Client: The target is a Streptomyces alpha-L-rhamnosidase C-terminal domain-containing protein.

Target sequence: MVRRSRPAAVRWFHSGLVGIRQAPGKAGYRELVIDPRPVGGLTRAEGSYHTPYGLVSARWVREKGRFRLDVGLPPNTTAQVRVPTAGRKAQVTGDGAVFQGIRGARATYGVASGRHGFVGYDGEGR

Starting binder: QKTLEFPGRPSEAEIQEIFEQVFRRDLRRLRREAEKKGDEELYERKYEEMFEEFYEENFDEEGGGPEYLRFDFPDDDQ

Folding the sequences together gives this model.
Amino acid sequence: MVRRSRPAAVRWFHSGLVGIRQAPGKAGYRELVIDPRPVGGLTRAEGSYHTPYGLVSARWVREKGRFRLDVGLPPNTTAQVRVPTAGRKAQVTGDGAVFQGIRGARATYGVASGRHGFVGYDGEGR
Amino acid sequence: QKTLEFPGRPSEAEIQEIFEQVFRRDLRRLRREAEKKGDEELYERKYEEMFEEFYEENFDEEGGGPEYLRFDFPDDDQ
């Protein structure tokens, strides 16, 4: 079996199922992307990743046509959170998340340090 | 419920286990198709293609690695 070369955009510390990645073209783990992959029969994925700024965590659960996502960011970090929403806005639990737009089946939110919750939707439009 | 937990980066064998759980229904369907056609090579070839794509999308070689991963799958007792 011959393994293919990986695209440069996914070479950083990356668990695609949980979706914690460093932002493209950035270094030092200060700017992150949270882009979870609720694929197949997977009902829940959870992971944490140690960075120089502290622990980054993400957890998602699929339930009853909804997608619940919780993220935790250490001090002095930011993230772009891509929530599966089938082309709608997410329900945002708590303060500080800034809506940045909808692209396809995902709504994107900017967040800073702290814990942030989102409720999205299983859906259409990939 | 099946839960897979890892205190760090999973081995390739462990990643293969995750893949098989995530796509278990697709793999059962693929095996039935290969049996109907009498083509075992079809199953093996498609399995390898699916696994490589899964691996490249979800698990790559990065420094640091995750400190903890957990995946839950539904109960398969239909």

Consultant: Every structure and change in binding here is predicted rather than measured.

Client: In the first round, gain, loss or no change from E57A?

Consultant: No change is predicted. With glutamate or alanine at this spot in helix 2, the binder finds no reliable placement on the target. The start remains the running best.

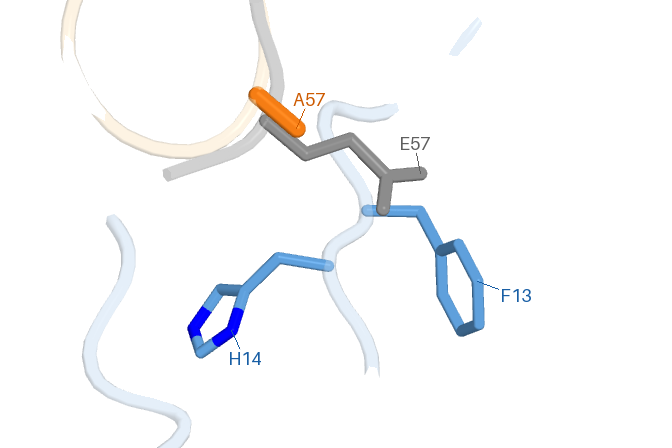
E57A near target F13 and H14, with the old binder overlaid on the new pose, the old side chain gray, the new orange and target residues blue. Here and below, any dashes link polar atoms that lie close in one sampled model; the text goes by what most predictions agree on, which may be fewer bonds.

Client: Does the E52A+D60Y variant bind more tightly than the running best?

Consultant: No, predicted binding is essentially unchanged. Removing acidic side chains from helix 2 and the following loop leaves the docking uncertain, and neither mutation stays.

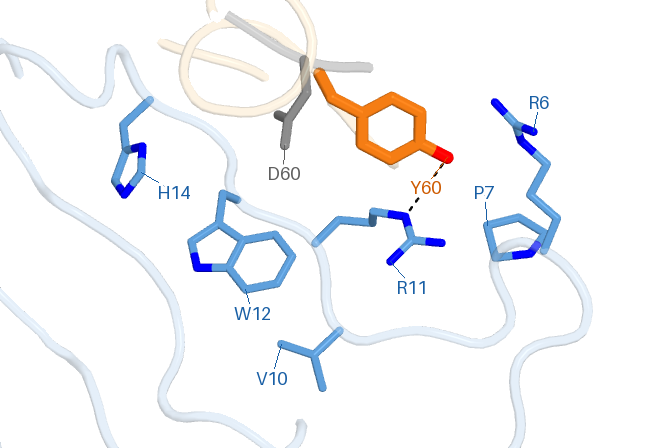
D60Y with target R6, V10, R11, W12 and H14.

Client: Would I18W+F51Y hold the target more firmly?

Consultant: No, less firmly in the prediction, so both are dropped. Each helix gets a larger side chain, but there are no trustworthy contacts to explain the loss.

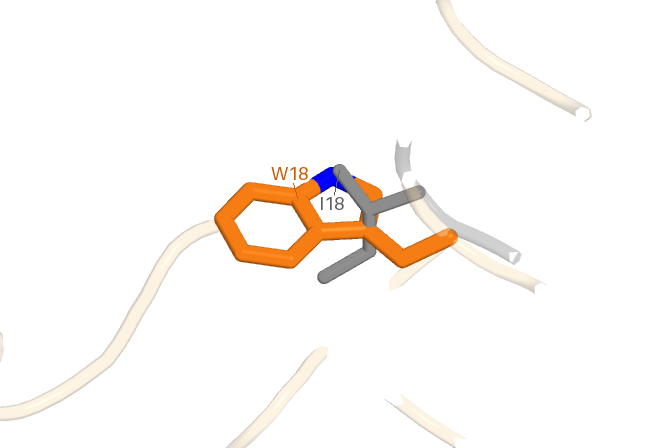
I18W, with the old binder overlaid on the new pose and no target residue near enough to draw.

Client: Could I18V give a tighter hold?

Consultant: Yes, a tighter predicted hold, making this the running best. The binder now docks in a defined way, although its V18 only grazes target L17. Perhaps the smaller side chain lets helix 1 settle.

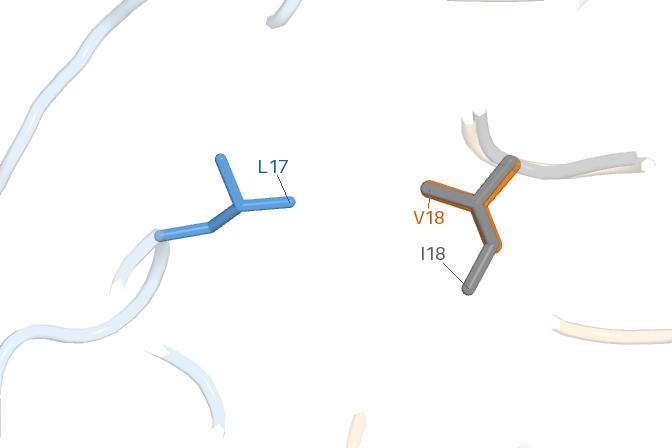
I18V with target L17.

Client: Does the binder bind better with E56H+D72N?

Consultant: No, it is predicted to bind worse, and the pair is discarded. Binder E56 in helix 2 forms a salt bridge with target R6, while binder D72 in strand 2 pairs with the backbone of target T43 and R44. The variant has no dependable placement, possibly because those arginines favor acidic partners.

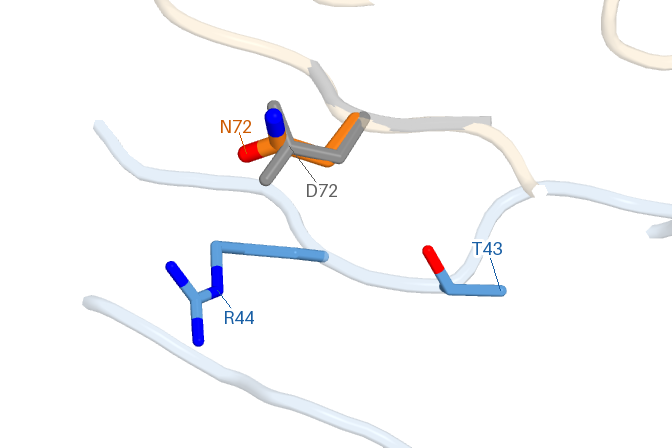
D72N with target T43 and R44.

Client: Gain, loss or no change from I15M+V22I+G65E+E67T?

Consultant: A predicted gain, and all four carry forward. The binder shifts. In helix 1, M15 meets target F13 and H14, where isoleucine had no lasting contact, and I22 reaches target L17 and L42 as well as V39. In strand 2, E65 adds a backbone hydrogen bond with target H50, and T67 adds hydrogen bonds to target S48. This round cannot divide the credit.

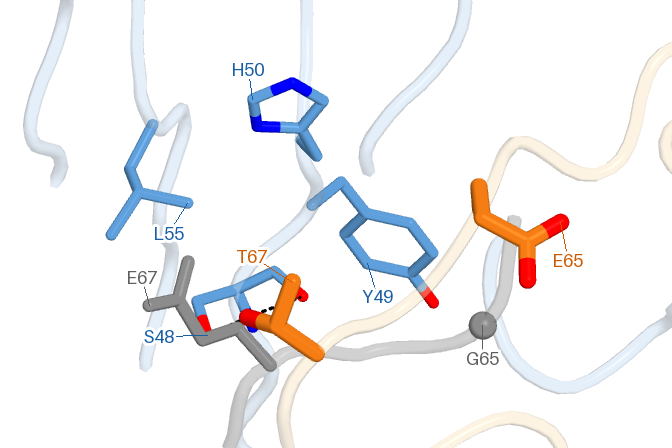
E67T and G65E with target S48, Y49, H50 and L55.

Client: Does F54S+T67I bind more tightly than the running best?

Consultant: No, computed binding is essentially unchanged, so neither is kept. In helix 2, S54 retains target F13 but loses L17 and V39. Binder I67 gives up threonine's extra hydrogen bonds and touches target L55 instead of H50. Its backbone pairing with target S48 survives, which may explain the tolerance.

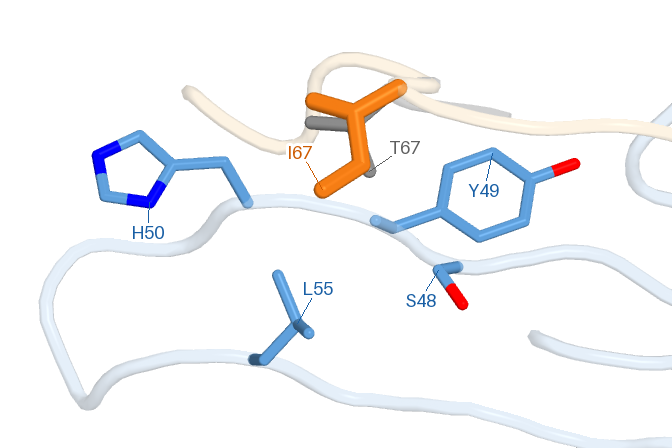
T67I with target S48, Y49, H50 and L55.

Client: Would the binder hold on more firmly with E65Y+P66S?

Consultant: No, far less firmly, the prediction says, and both are rejected. In the running best, E65 pairs with target H50 and P66 rests against target H14 and Y49. The variant loses its defined placement. Proline's rigid ring may both shape the strand and fill that space.

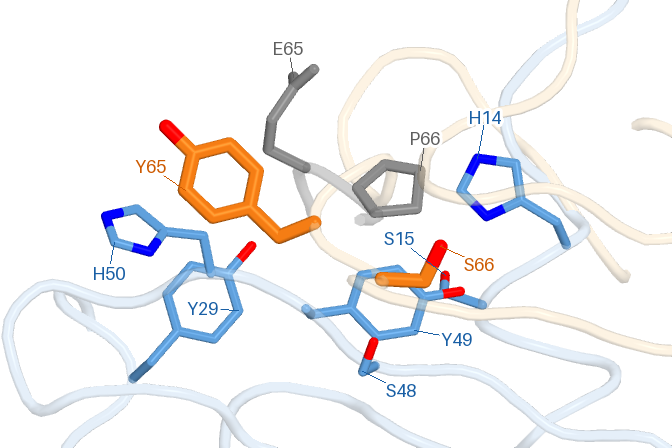
E65Y+P66S overlaid on the earlier pose, with target H14, Y49 and H50.

Client: Could M15L tighten the hold?

Consultant: No, a looser hold is expected, so methionine stays. Leucine loses target F13 and H14, the binder shifts, and its P10, F51 and F54 also lose their contacts with that pair. Methionine's longer, flexible chain seems to fit better.

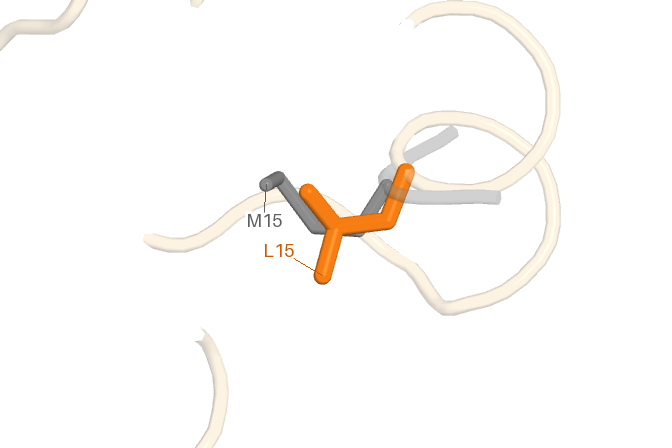
M15L, with the old binder overlaid on the new pose and no target residue within drawing range.

Client: Is binding better with Y55D+F59H?

Consultant: Yes, better as modelled, giving a new running best. In helix 2, Y55 lay against target A9, V10 and F13; aspartate keeps F13 and hydrogen-bonds to its backbone. Binder loop residue 59 moves from target R11 to W12, and binder N58 gains a backbone bond with target G16. The new polar contacts may help, but neither mutation is isolated.

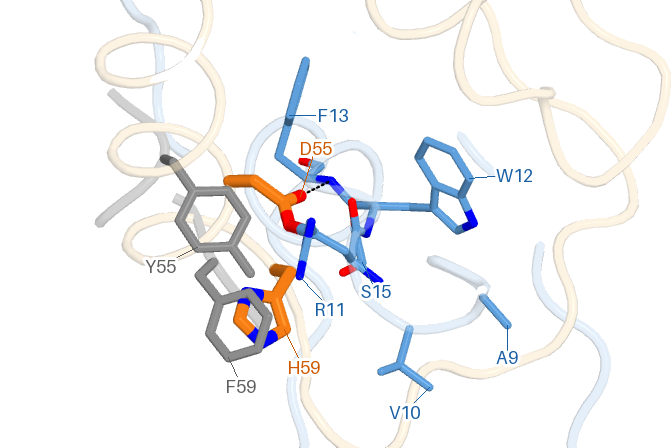
Y55D+F59H with target A9, V10, R11, W12 and F13.

Client: Gain, loss or no change from I22Y+F73K?

Consultant: A large predicted loss, so neither stays. Binder I22 sits against target L17 and V39, and F73 in strand 2 against target L42. The variant has no reliable docking; a bulky tyrosine and a charged lysine plausibly suit this hydrophobic patch poorly.

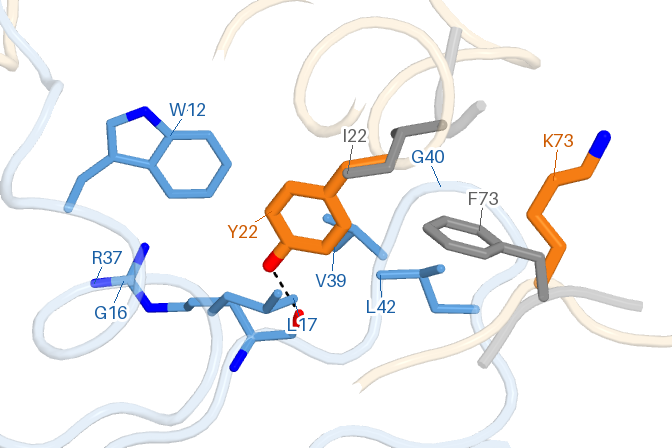
I22Y+F73K with target L17, V39 and L42.

Client: Does D55Y+D60G+Y68S+F71Y bind more tightly than the running best?

Consultant: No, predicted binding is far weaker, and the set is dropped. Beforehand, binder D55 hydrogen-bonds to target F13, and D60 to target S15 and Y29. On the strand, Y68 touches target E46, and F71 nestles among target H14, L17, L42 and A45. Afterwards, placement is uncertain. Burying a hydroxyl at 71 could be costly, but any of the four may contribute.

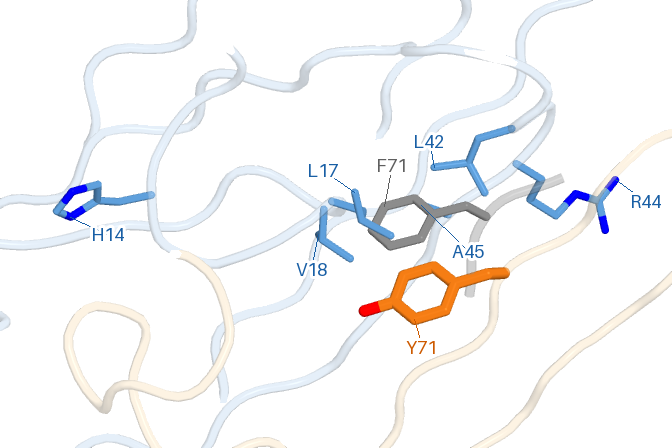
F71Y with target H14, L17, L42 and A45.

Client: Would E57Q+L69I make the hold firmer?

Consultant: No, it is predicted to be about as firm, and neither is adopted. Either side chain at strand position 69 contacts target H14 and Y49. Binder Q57 gains a backbone hydrogen bond to target R21, which glutamate only brushed, while binder R70 loses its packing against target R44.

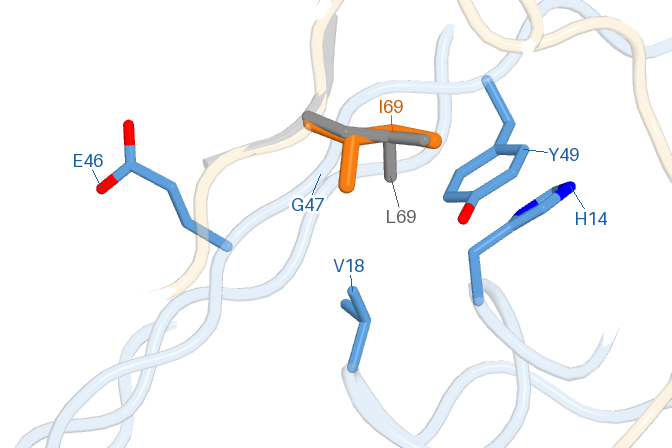
L69I with target H14 and Y49.

Client: Could P66M give a tighter hold?

Consultant: No, a much looser predicted hold, so proline stays. Methionine keeps target Y49 but loses H14, and the binder shifts, taking its P10 and M15 off H14 too. Hydrophobicity alone apparently cannot replace proline's shape.

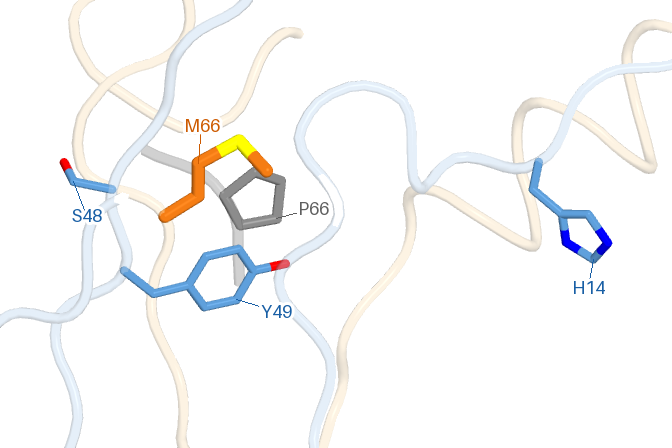
P66M with target H14, S48 and Y49.

Client: Does the binder do better with M15I?

Consultant: No, far worse in the prediction, and M15 remains. Methionine spans target W12, F13 and H14, whereas isoleucine touches V10 and F13. Binder P10 also loses target H14. As with leucine, a branched chain seems unable to match methionine's reach.

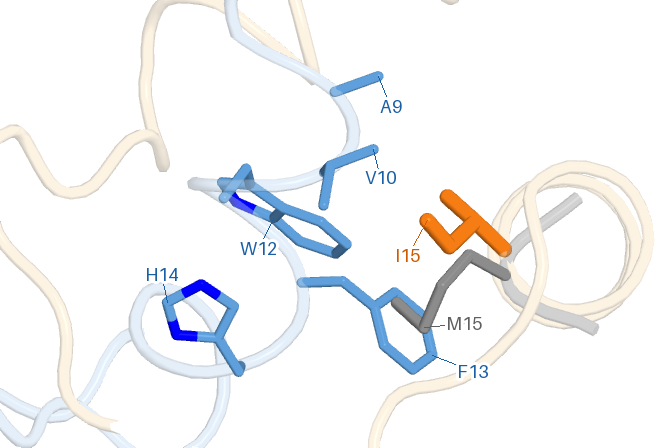
M15I with target V10, W12, F13 and H14.

Client: Gain, loss or no change from E52Y+G63P?

Consultant: A computed gain, and both join the running best. In helix 2, E52 had no stable partner; tyrosine hydrogen-bonds to target R3 and leans on W12. In the binder's loop, G63 only skimmed target Y29, while proline contacts I20, Y29 and Y49. Either added ring could help by covering more surface.

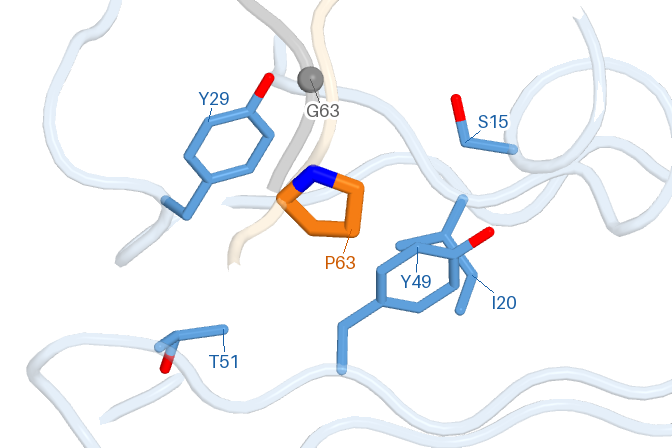
G63P with target I20, Y29 and Y49, the old binder overlaid on the new pose.

Client: Does S11N+P63E bind more tightly than the running best?

Consultant: No, predicted binding is essentially unchanged, so neither is retained. Binder loop residue 11 hardly reaches target W12 either way. E63 gives up proline's packing, while binder I22 regains target L17 and binder D60 regains target Y29. Proline at 63 thus appears replaceable.

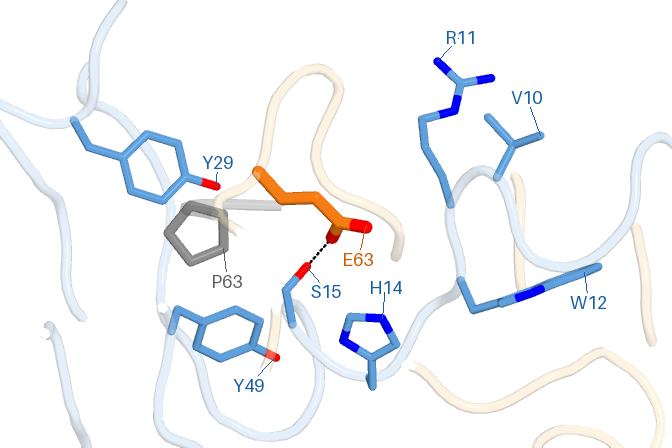
P63E with target R11, Y29 and Y49.

Client: Would F19Q+F54V hold the target more firmly?

Consultant: No, far less firmly as modelled, and both are discarded. In helix 1, Q19 still touches target F13, but binder V54 loses target F13 and L17. The binder shifts, and its E12 and M15 leave target W12. The earlier tolerance of F54S casts suspicion on F19Q, without proving it.

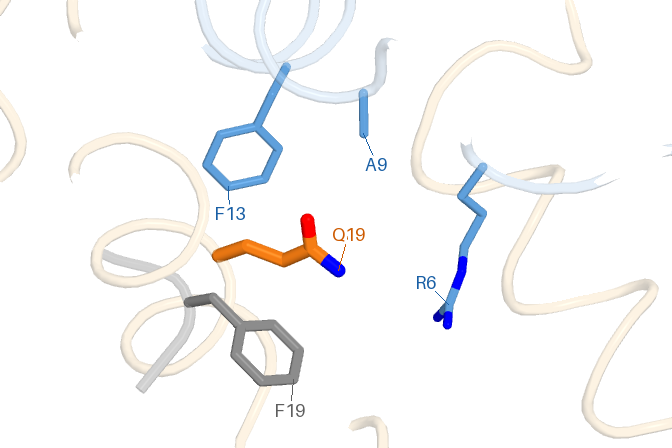
F19Q with target R6, A9 and F13.

Client: Which design is best overall?

Consultant: The one carrying I15M+I18V+V22I+E52Y+Y55D+F59H+G63P+G65E+E67T. It is predicted to bind far better than the start, with a confidently modelled interface.

Its sequence: QKTLEFPGRPSEAEMQEVFEQIFRRDLRRLRREAEKKGDEELYERKYEEMFYEFDEENHDEEPGEPTYLRFDFPDDDQ

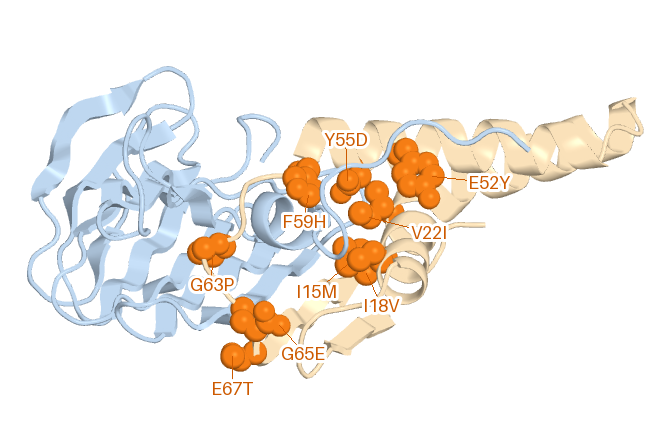
The final complex, with the target pale blue, the binder pale orange and side chains that differ from the start as orange spheres.

Client: What does this target want from a binder?

Consultant: The predictions favor a strand, binder positions 65 to 72, that pairs backbone to backbone with the target between T43 and H50. Along it, they favor proline at 66 against target H14 and Y49, and accept leucine or isoleucine at 69 and threonine or isoleucine at 67.

Target W12, F13 and H14 appear to want a flexible methionine at binder 15, supported by a small valine at 18 and probably aromatics at 19 and 52. The target's L17, V39 and L42 patch seems best served by nonpolar binder residues such as I22, F71 and F73. Around the edge, acidic binder residues at 48, 56, 60 and 72 meet target arginines.

The clearest things to avoid are leucine or isoleucine at binder 15 and losing proline at 66. Less certainly, because those mutations come in groups, the predictions disfavor polar groups at 19, 22, 71 and 73, and removing the negative charges at 56 and 72.